A helical tyrosine, lying against a phenylalanine of the antibody's light chain, is the most distinctive residue of this site on an FCP1 homology domain-containing protein from Bacillales. The binder is an antibody Fv. Every structure here comes from a model, and every effect on binding is predicted from those structures rather than measured.

The target sequence is: MKLIFLDIDGVLVTSNSLIPSDKYFGHTFDPNCVRKFIEILTATKAKIVISSSWREGRTLTQLQSIFRANGLEDCVIGVTPSFNDETIRGIEIQTYLDAFDDLEGFVIIDDEEEMGELEPFLVVTDFRTGITESVKDDVINRLMMNKQ

The starting design is: VH: DVQLQESGPSLVKPSQTLSLTCSVTGDSSLRGYGSWIRKFPGNRLEYMGYVMPSGGSSYNPSLKSRISITRDTSKNQYYLDLNSVTTEDTATYYCANRGFAYWGQGTLVTVSA VL: DIVLTQSPATLSVTPGNSVSLSCRASQSISNLLHWYQQKSHESPRLLIKFAFIQSSGIPSRFSGSGSGTDFTLSINSVETEDFGMYFCQQASTPPKTFGGGTKLEIK

A model of the two together, with the target as the first chain:
Amino acid sequence: MKLIFLDIDGVLVTSNSLIPSDKYFGHTFDPNCVRKFIEILTATKAKIVISSSWREGRTLTQLQSIFRANGLEDCVIGVTPSFNDETIRGIEIQTYLDAFDDLEGFVIIDDEEEMGELEPFLVVTDFRTGITESVKDDVINRLMMNKQ
Amino acid sequence: DVQLQESGPSLVKPSQTLSLTCSVTGDSSLRGYGSWIRKFPGNRLEYMGYVMPSGGSSYNPSLKSRISITRDTSKNQYYLDLNSVTTEDTATYYCANRGFAYWGQGTLVTVSA
Amino acid sequence: DIVLTQSPATLSVTPGNSVSLSCRASQSISNLLHWYQQKSHESPRLLIKFAFIQSSGIPSRFSGSGSGTDFTLSINSVETEDFGMYFCQQASTPPKTFGGGTKLEIK
């Protein structure tokens, strides 16, 4: 299994596309970012674990419905724990990873740079543009890397 | 393959310190951290805490004044110290990785006068 | 602390039949729930992680479902090696906590 730990603000929701949704409380995803994200998912078969603050106060079913409303079906499988203190997001992500003994690979897509020990696995986005062509290519290359 | 093994005394007197060692072999030696869990008579499991590769630790608040979890990366070991034990600390003690995918076989510690 | 309530406390089953074990959380834990098996004189074994993902090497007759507060471990066609204790555990909110367990025994 391959995993993407996914932020939403600055990744799929960008300052270039701040359009309120009529289906949920929040903004719609930037269509340019969604297209590139679909290419990532098609190429890698990765599954999504939400690390975003969007997971706070929402059920997994609600998050899956939000992604479906933006054209992203059957990709979100979970959320990282939220420790509700000033815990670095990397610690929350590592806690999720600790249950895997056979993970093929993972990446983190986030516009924030502080991931502690997980910084080598971070693909950083610009909050204005989110998932660009270069971000997409970097994520695909990392997840499809030869393990020989 | 990862293996964890608990070692230490099987009998401790009240008011003493319970000290256990977890020895780690296999690929996880490069990660250098682990957890302690105990199982009381009657099958109740209690998470005790963990130590990180950095040496930072986190403890169950129910134990925070009595517990210390430390590590020695050169030996691929980490340790449990539980101070001021009582008979209520009688349990089987397990070490495990932080996500509990790998468990030691457990060691029964009896606290008795 | 998050309380996990497992039911039933004991479940008697004839081998070959299917069973479901319940775990209920005192507040939403998303899908951050794990299931463990512990046979007599053995350490716990991780069966299901994150509510529905089988751990490596676990037989396909074990499956998990649920999200939020209500979770189920299902065992299709129980085998004699499946008898023992089953625990759920949450990883959503510190401290990590376990359920009280369900004993699966031969009828």

Numbering runs sequentially along each chain. Initially, light F50 rests on that tyrosine, target Y96, and on target A99 and F100. Light N31 and L32 lie along the target loop from I77 to P81, while heavy R98 forms a salt bridge with target D98. Each variant is built on, and compared with, the working design, the best so far.

## Heavy G99M

Heavy G99, in CDR-H3, grazes target D98 and A99. Replacing it with methionine is predicted to be very harmful. No reliable complex emerges, possibly because a long side chain has no room against the target helix.

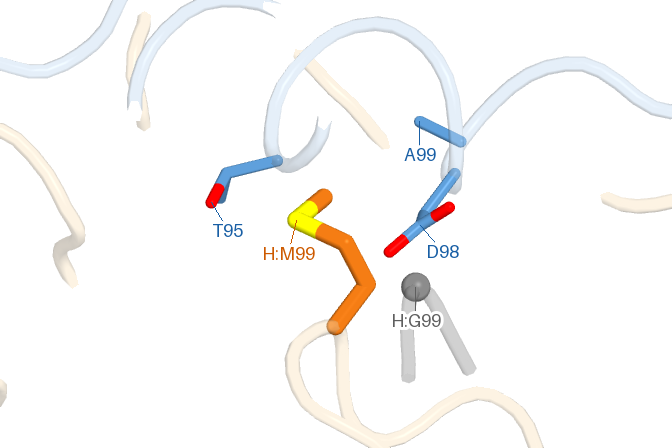
Heavy G99M near target T95, D98 and A99, with the old side chain gray, the new one orange and target residues blue. The close-ups each come from a single predicted structure, whose polar contacts are dashed; the discussion ignores those that don't recur across predictions.

## Heavy S54T/G99P

The same glycine becomes proline, while heavy S54, marginally in contact with target E117, becomes threonine. The prediction is that this pair is very harmful, and the binder cannot be placed with confidence. Proline may distort CDR-H3, although its effect is not isolated.

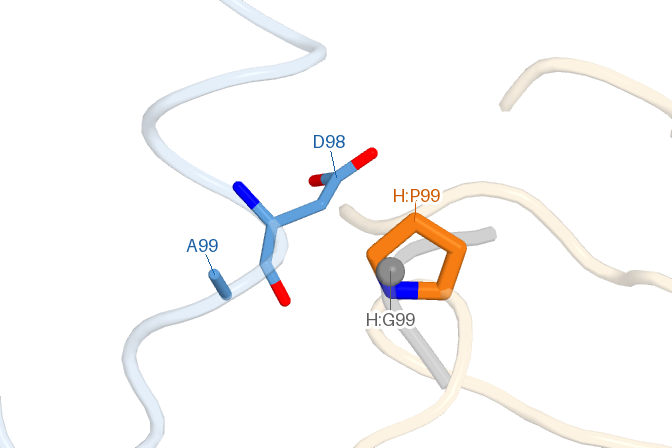
Heavy G99P beside target D98 and A99.

## Heavy G99T

Threonine, small and branched, now replaces the glycine next to target D98 and A99. It too is predicted to be very harmful, leaving no dependable pose. Three dissimilar replacements faring alike suggest that the position needs glycine's small size or backbone freedom.

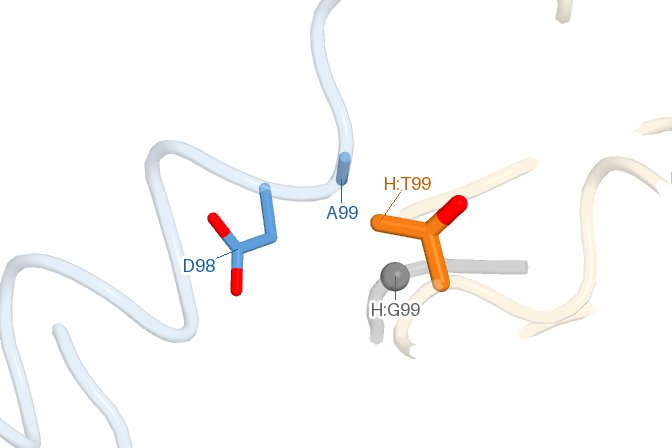
Heavy G99T beside target D98 and A99.

## Light S30R/N31F/S92T

Light N31 rests on target L60 and hydrogen-bonds to the I77 backbone. Light S30 brushes target V79, and light S92 skims target P81 to F83. Mutating them together is predicted to be harmful. The binder adopts a different pose, with light F31 on target G105, F106 and F121, and light R30 against target E104 and N146 but near the like-charged K2. Losing the asparagine's hydrogen bond may help dislodge it.

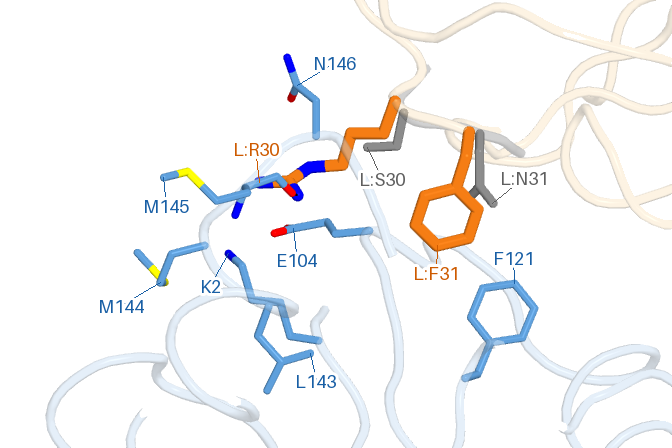
Light N31F and S30R among target residues including K2, E104, F121 and N146, with the old binder superposed on the new pose.

## Light N31V/K49W

Light N31, bonded to the target I77 backbone, becomes valine. Light K49, a framework residue that meets target A99 and F100 and bonds to the A99 backbone, becomes tryptophan. The combination is predicted to be very harmful. No trustworthy interface remains, and either lost hydrogen bonds or tryptophan's bulk could be responsible.

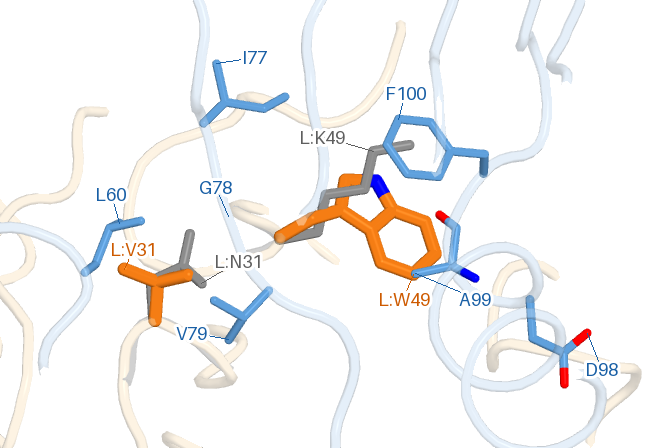
Light N31V/K49W, superposed on the earlier design's pose, near target L60, I77, A99 and F100.

## Light S30Q

Light S30, in CDR-L1, only brushes target V79. Glutamine here is predicted to be helpful, and the variant becomes the working design. The new side chain lies against target V79 and hydrogen-bonds to the backbone of R55 and R58. Its extra length probably carries the amide to groups that serine cannot reach.

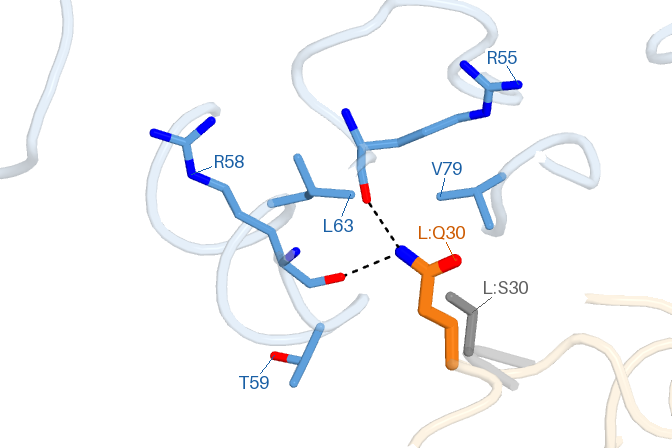
Light S30Q with target R55, R58, T59 and V79.

## Heavy A101N

Heavy A101, in CDR-H3, has faint contact with target D98 and A99. The change to asparagine is predicted to be helpful and is kept. Heavy N101 hydrogen-bonds to the target A99 backbone, and light L32 gains contact with target Y96. Helix ends often expose unpaired backbone groups, which may explain why an amide suits this spot.

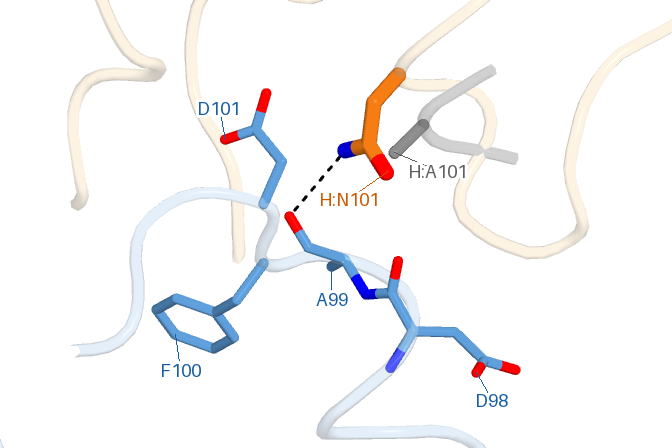
Heavy A101N alongside target D98, A99, F100 and D101.

## Light A91I/S92N

In CDR-L3, light A91 just reaches target P81, and light S92 skims P81 to F83. Predicted to be helpful, the pair joins the working design. Light I91 makes only glancing contacts, but light N92 forms a backbone-to-backbone hydrogen bond with target S82, and light Q30 adds a bond to the target L60 backbone. Since neither bond uses a new side chain, the gain may reflect better seating of the loops.

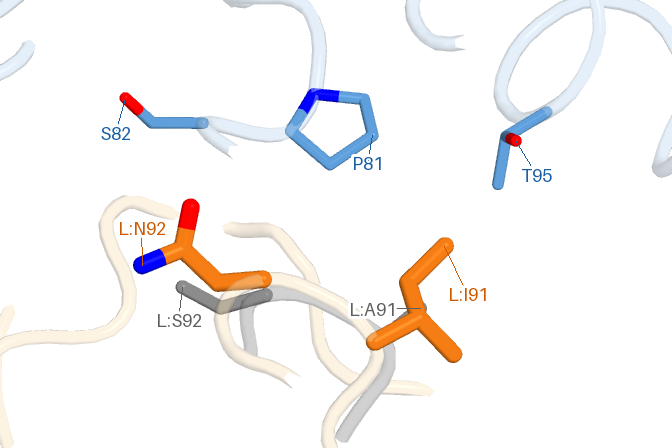
Light A91I/S92N near target P81, S82 and T95.

## Light F50T/N92F

Light F50 covers target Y96, A99 and F100, while light N92 pairs its backbone with target S82. This variant is predicted to be very harmful and yields no credible pose. Threonine probably cannot replace the ring on that hydrophobic patch, though the phenylalanine at light 92 may also interfere.

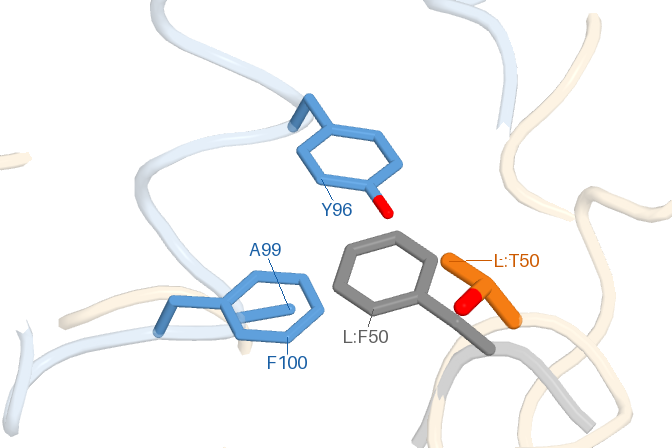
Light F50T facing target Y96, A99 and F100.

## Heavy P53R

Heavy P53, in CDR-H2, scarcely meets target E117. Arginine is predicted to be harmless but brings no gain, so the working design stands. The contact stays marginal and no salt bridge appears, suggesting that the position is too peripheral for opposite charges to matter.

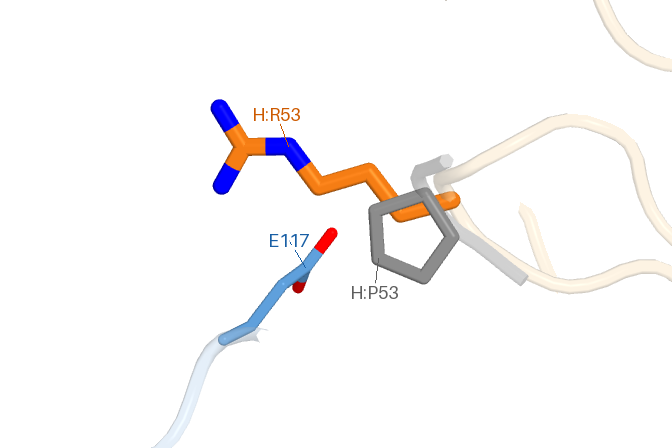
Heavy P53R near target E117.

## Heavy R98Y and light S56V/P94Q

Heavy R98 holds its salt bridge with target D98 and by now hydrogen-bonds to T95. Light S56 bonds to target D101 and D102, and light P94 rests on target F83. Together the mutations are predicted to be harmful. Heavy Y98 keeps the bond to target T95 and light Q94 still meets F83, but the salt bridge and the serine's bonds disappear. Leaving the target's aspartates without these partners is the likely cost.

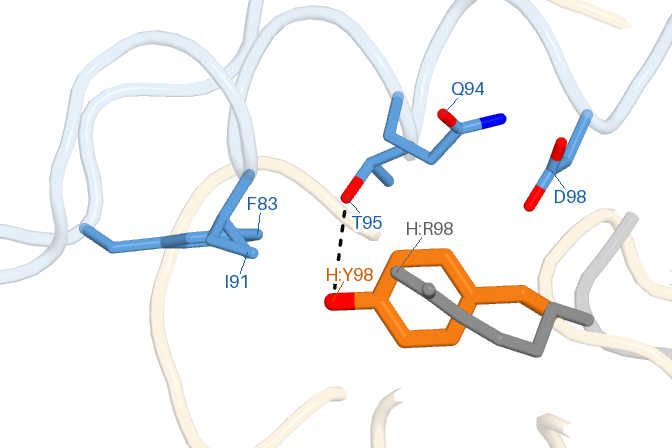
Heavy R98Y among target residues including Q94, T95 and D98.

## Light P95N

Light P95 has no persistent contact with the target. Its mutation to asparagine is predicted to be harmless, leaving the design about level, and is not kept. The asparagine finds no lasting partner either, which probably explains the indifference.

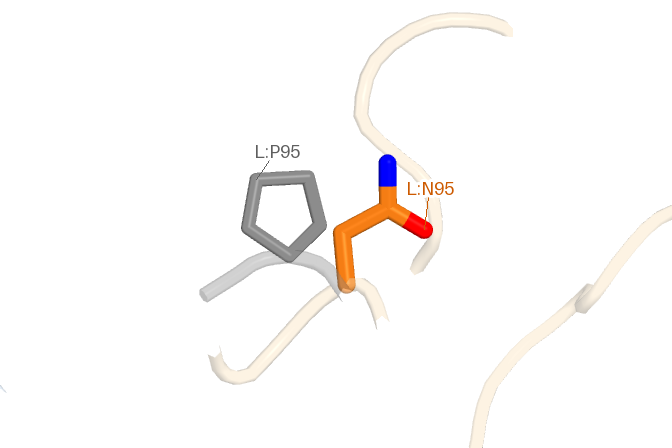
Light P95N, with no target residue close enough to draw.

## Heavy P53A and light Q30S/P94V

Heavy P53 grazes target E117, and light P94 rests on target F83. Light Q30 lies against target T59 and V79 while bonding to the backbone of R55, R58 and L60. The predicted effect is very harmful. Alanine and valine preserve their predecessors' contacts, whereas serine loses the hydrogen bonds. Given glutamine's earlier benefit on its own, that reversal is the likeliest cause.

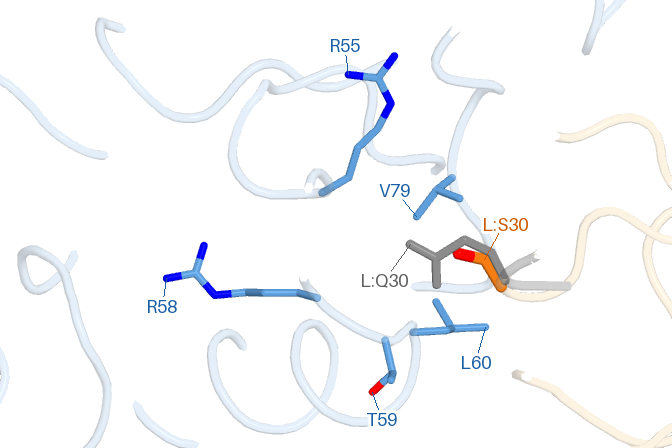
Light Q30S with target R55, R58, T59, L60 and V79.

## Heavy P53R and light I53M/S55H

Heavy P53 sits at the fringe of target E117. In CDR-L2, light I53 brushes target Y96 and F100, and light S55 has no stable contact. The variant is predicted to be helpful, and all three mutations are carried forward. Light M53 settles against target I77 and F100, and light H55 grazes target A99 and D101, although light K49 loses its backbone bond. Heavy R53 makes no lasting contact and is neutral alone, so methionine's flexible hydrophobic reach is the most plausible explanation.

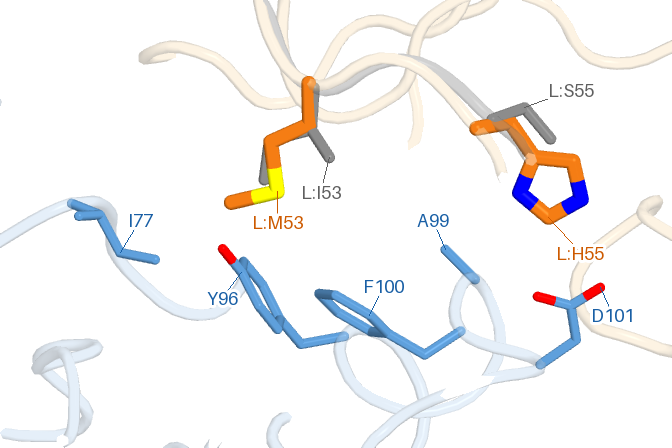
Light I53M/S55H near target I77, Y96, A99, F100 and D101.

## Light L32M/F52Y/H55Y

Light L32 sits against target P81 and Y96, light F52 skims target I77, and light H55 grazes target A99 and D101. These mutations are predicted to be very harmful. Light Y52 bonds to the target I77 backbone, light Y55 bonds to target D101, and light K49 regains its bond. However, light M32 trades target Y96 for V79, light N31 loses its hold on target L60 and I77, and heavy N101 loses a bond to the target D98 backbone. The new bonds apparently do not repay these losses.

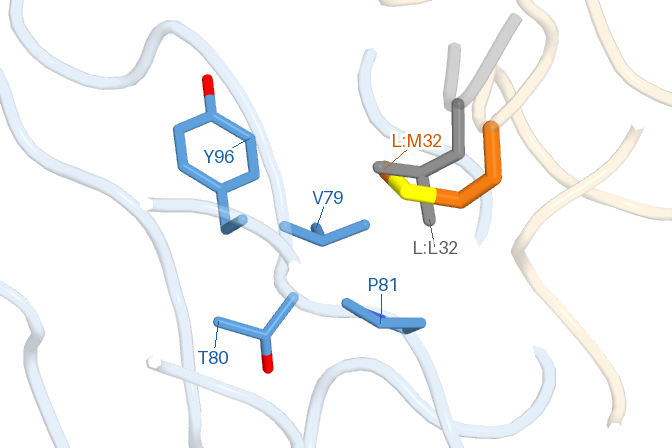
Light L32M beside target V79, T80, P81 and Y96.

## Light P94Q

Light P94, resting on target F83, is now mutated alone. Glutamine is predicted to be harmless, without advantage, and is not adopted. It keeps the F83 contact, although light M53 slips off target I77. This tolerance suggests that the harm in the earlier variant containing it stems from heavy R98Y or light S56V.

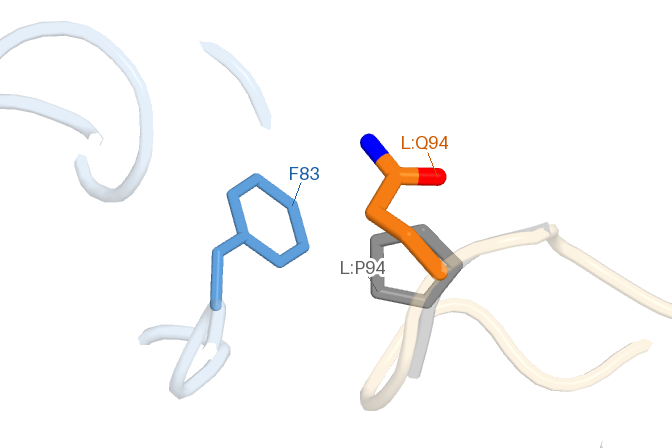
Light P94Q against target F83.

## The resulting design

The best design combines heavy P53R/A101N with light S30Q/I53M/S55H/A91I/S92N, and is predicted to be far better than the start, with a confidently modelled interface.

Its sequence is: VH: DVQLQESGPSLVKPSQTLSLTCSVTGDSSLRGYGSWIRKFPGNRLEYMGYVMRSGGSSYNPSLKSRISITRDTSKNQYYLDLNSVTTEDTATYYCANRGFNYWGQGTLVTVSA VL: DIVLTQSPATLSVTPGNSVSLSCRASQSIQNLLHWYQQKSHESPRLLIKFAFMQHSGIPSRFSGSGSGTDFTLSINSVETEDFGMYFCQQINTPPKTFGGGTKLEIK

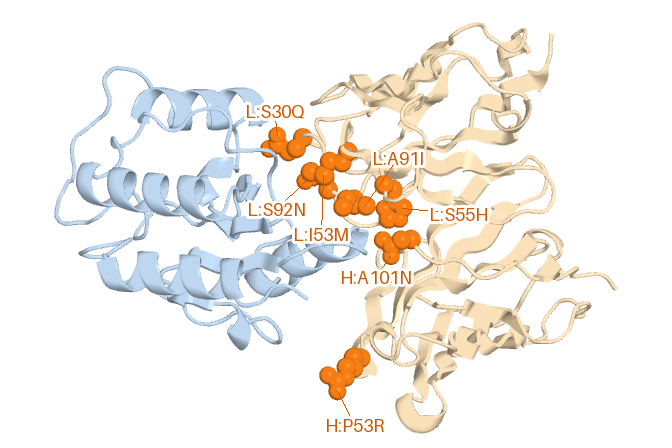
The whole final complex, with the target pale blue, the binder pale orange and side chains that differ from the start as orange spheres.

The predictions favor a hydrophobic center surrounded by polar contacts. At the center, an aromatic ring at light 50, leucine at light 32 and methionine at light 53 cover target I77, P81, Y96, A99 and F100, assisted by light K49. Around it, amides suit the target's exposed backbone: glutamine at light 30, and asparagine at light 31 and heavy 101. The target's aspartates appear best served by a positive charge at heavy 98 and a small hydrogen-bond donor at light 56. Light 94 meets target F83 with either proline or glutamine, and heavy 53 and light 95 tolerate the single changes tried.

The predictions argue against replacing heavy G99, shortening light Q30, removing the ring of light F50 or making light N31 hydrophobic, though the last two warnings rest on combined mutations. They also disfavor adding hydrogen bonds at the expense of these established contacts.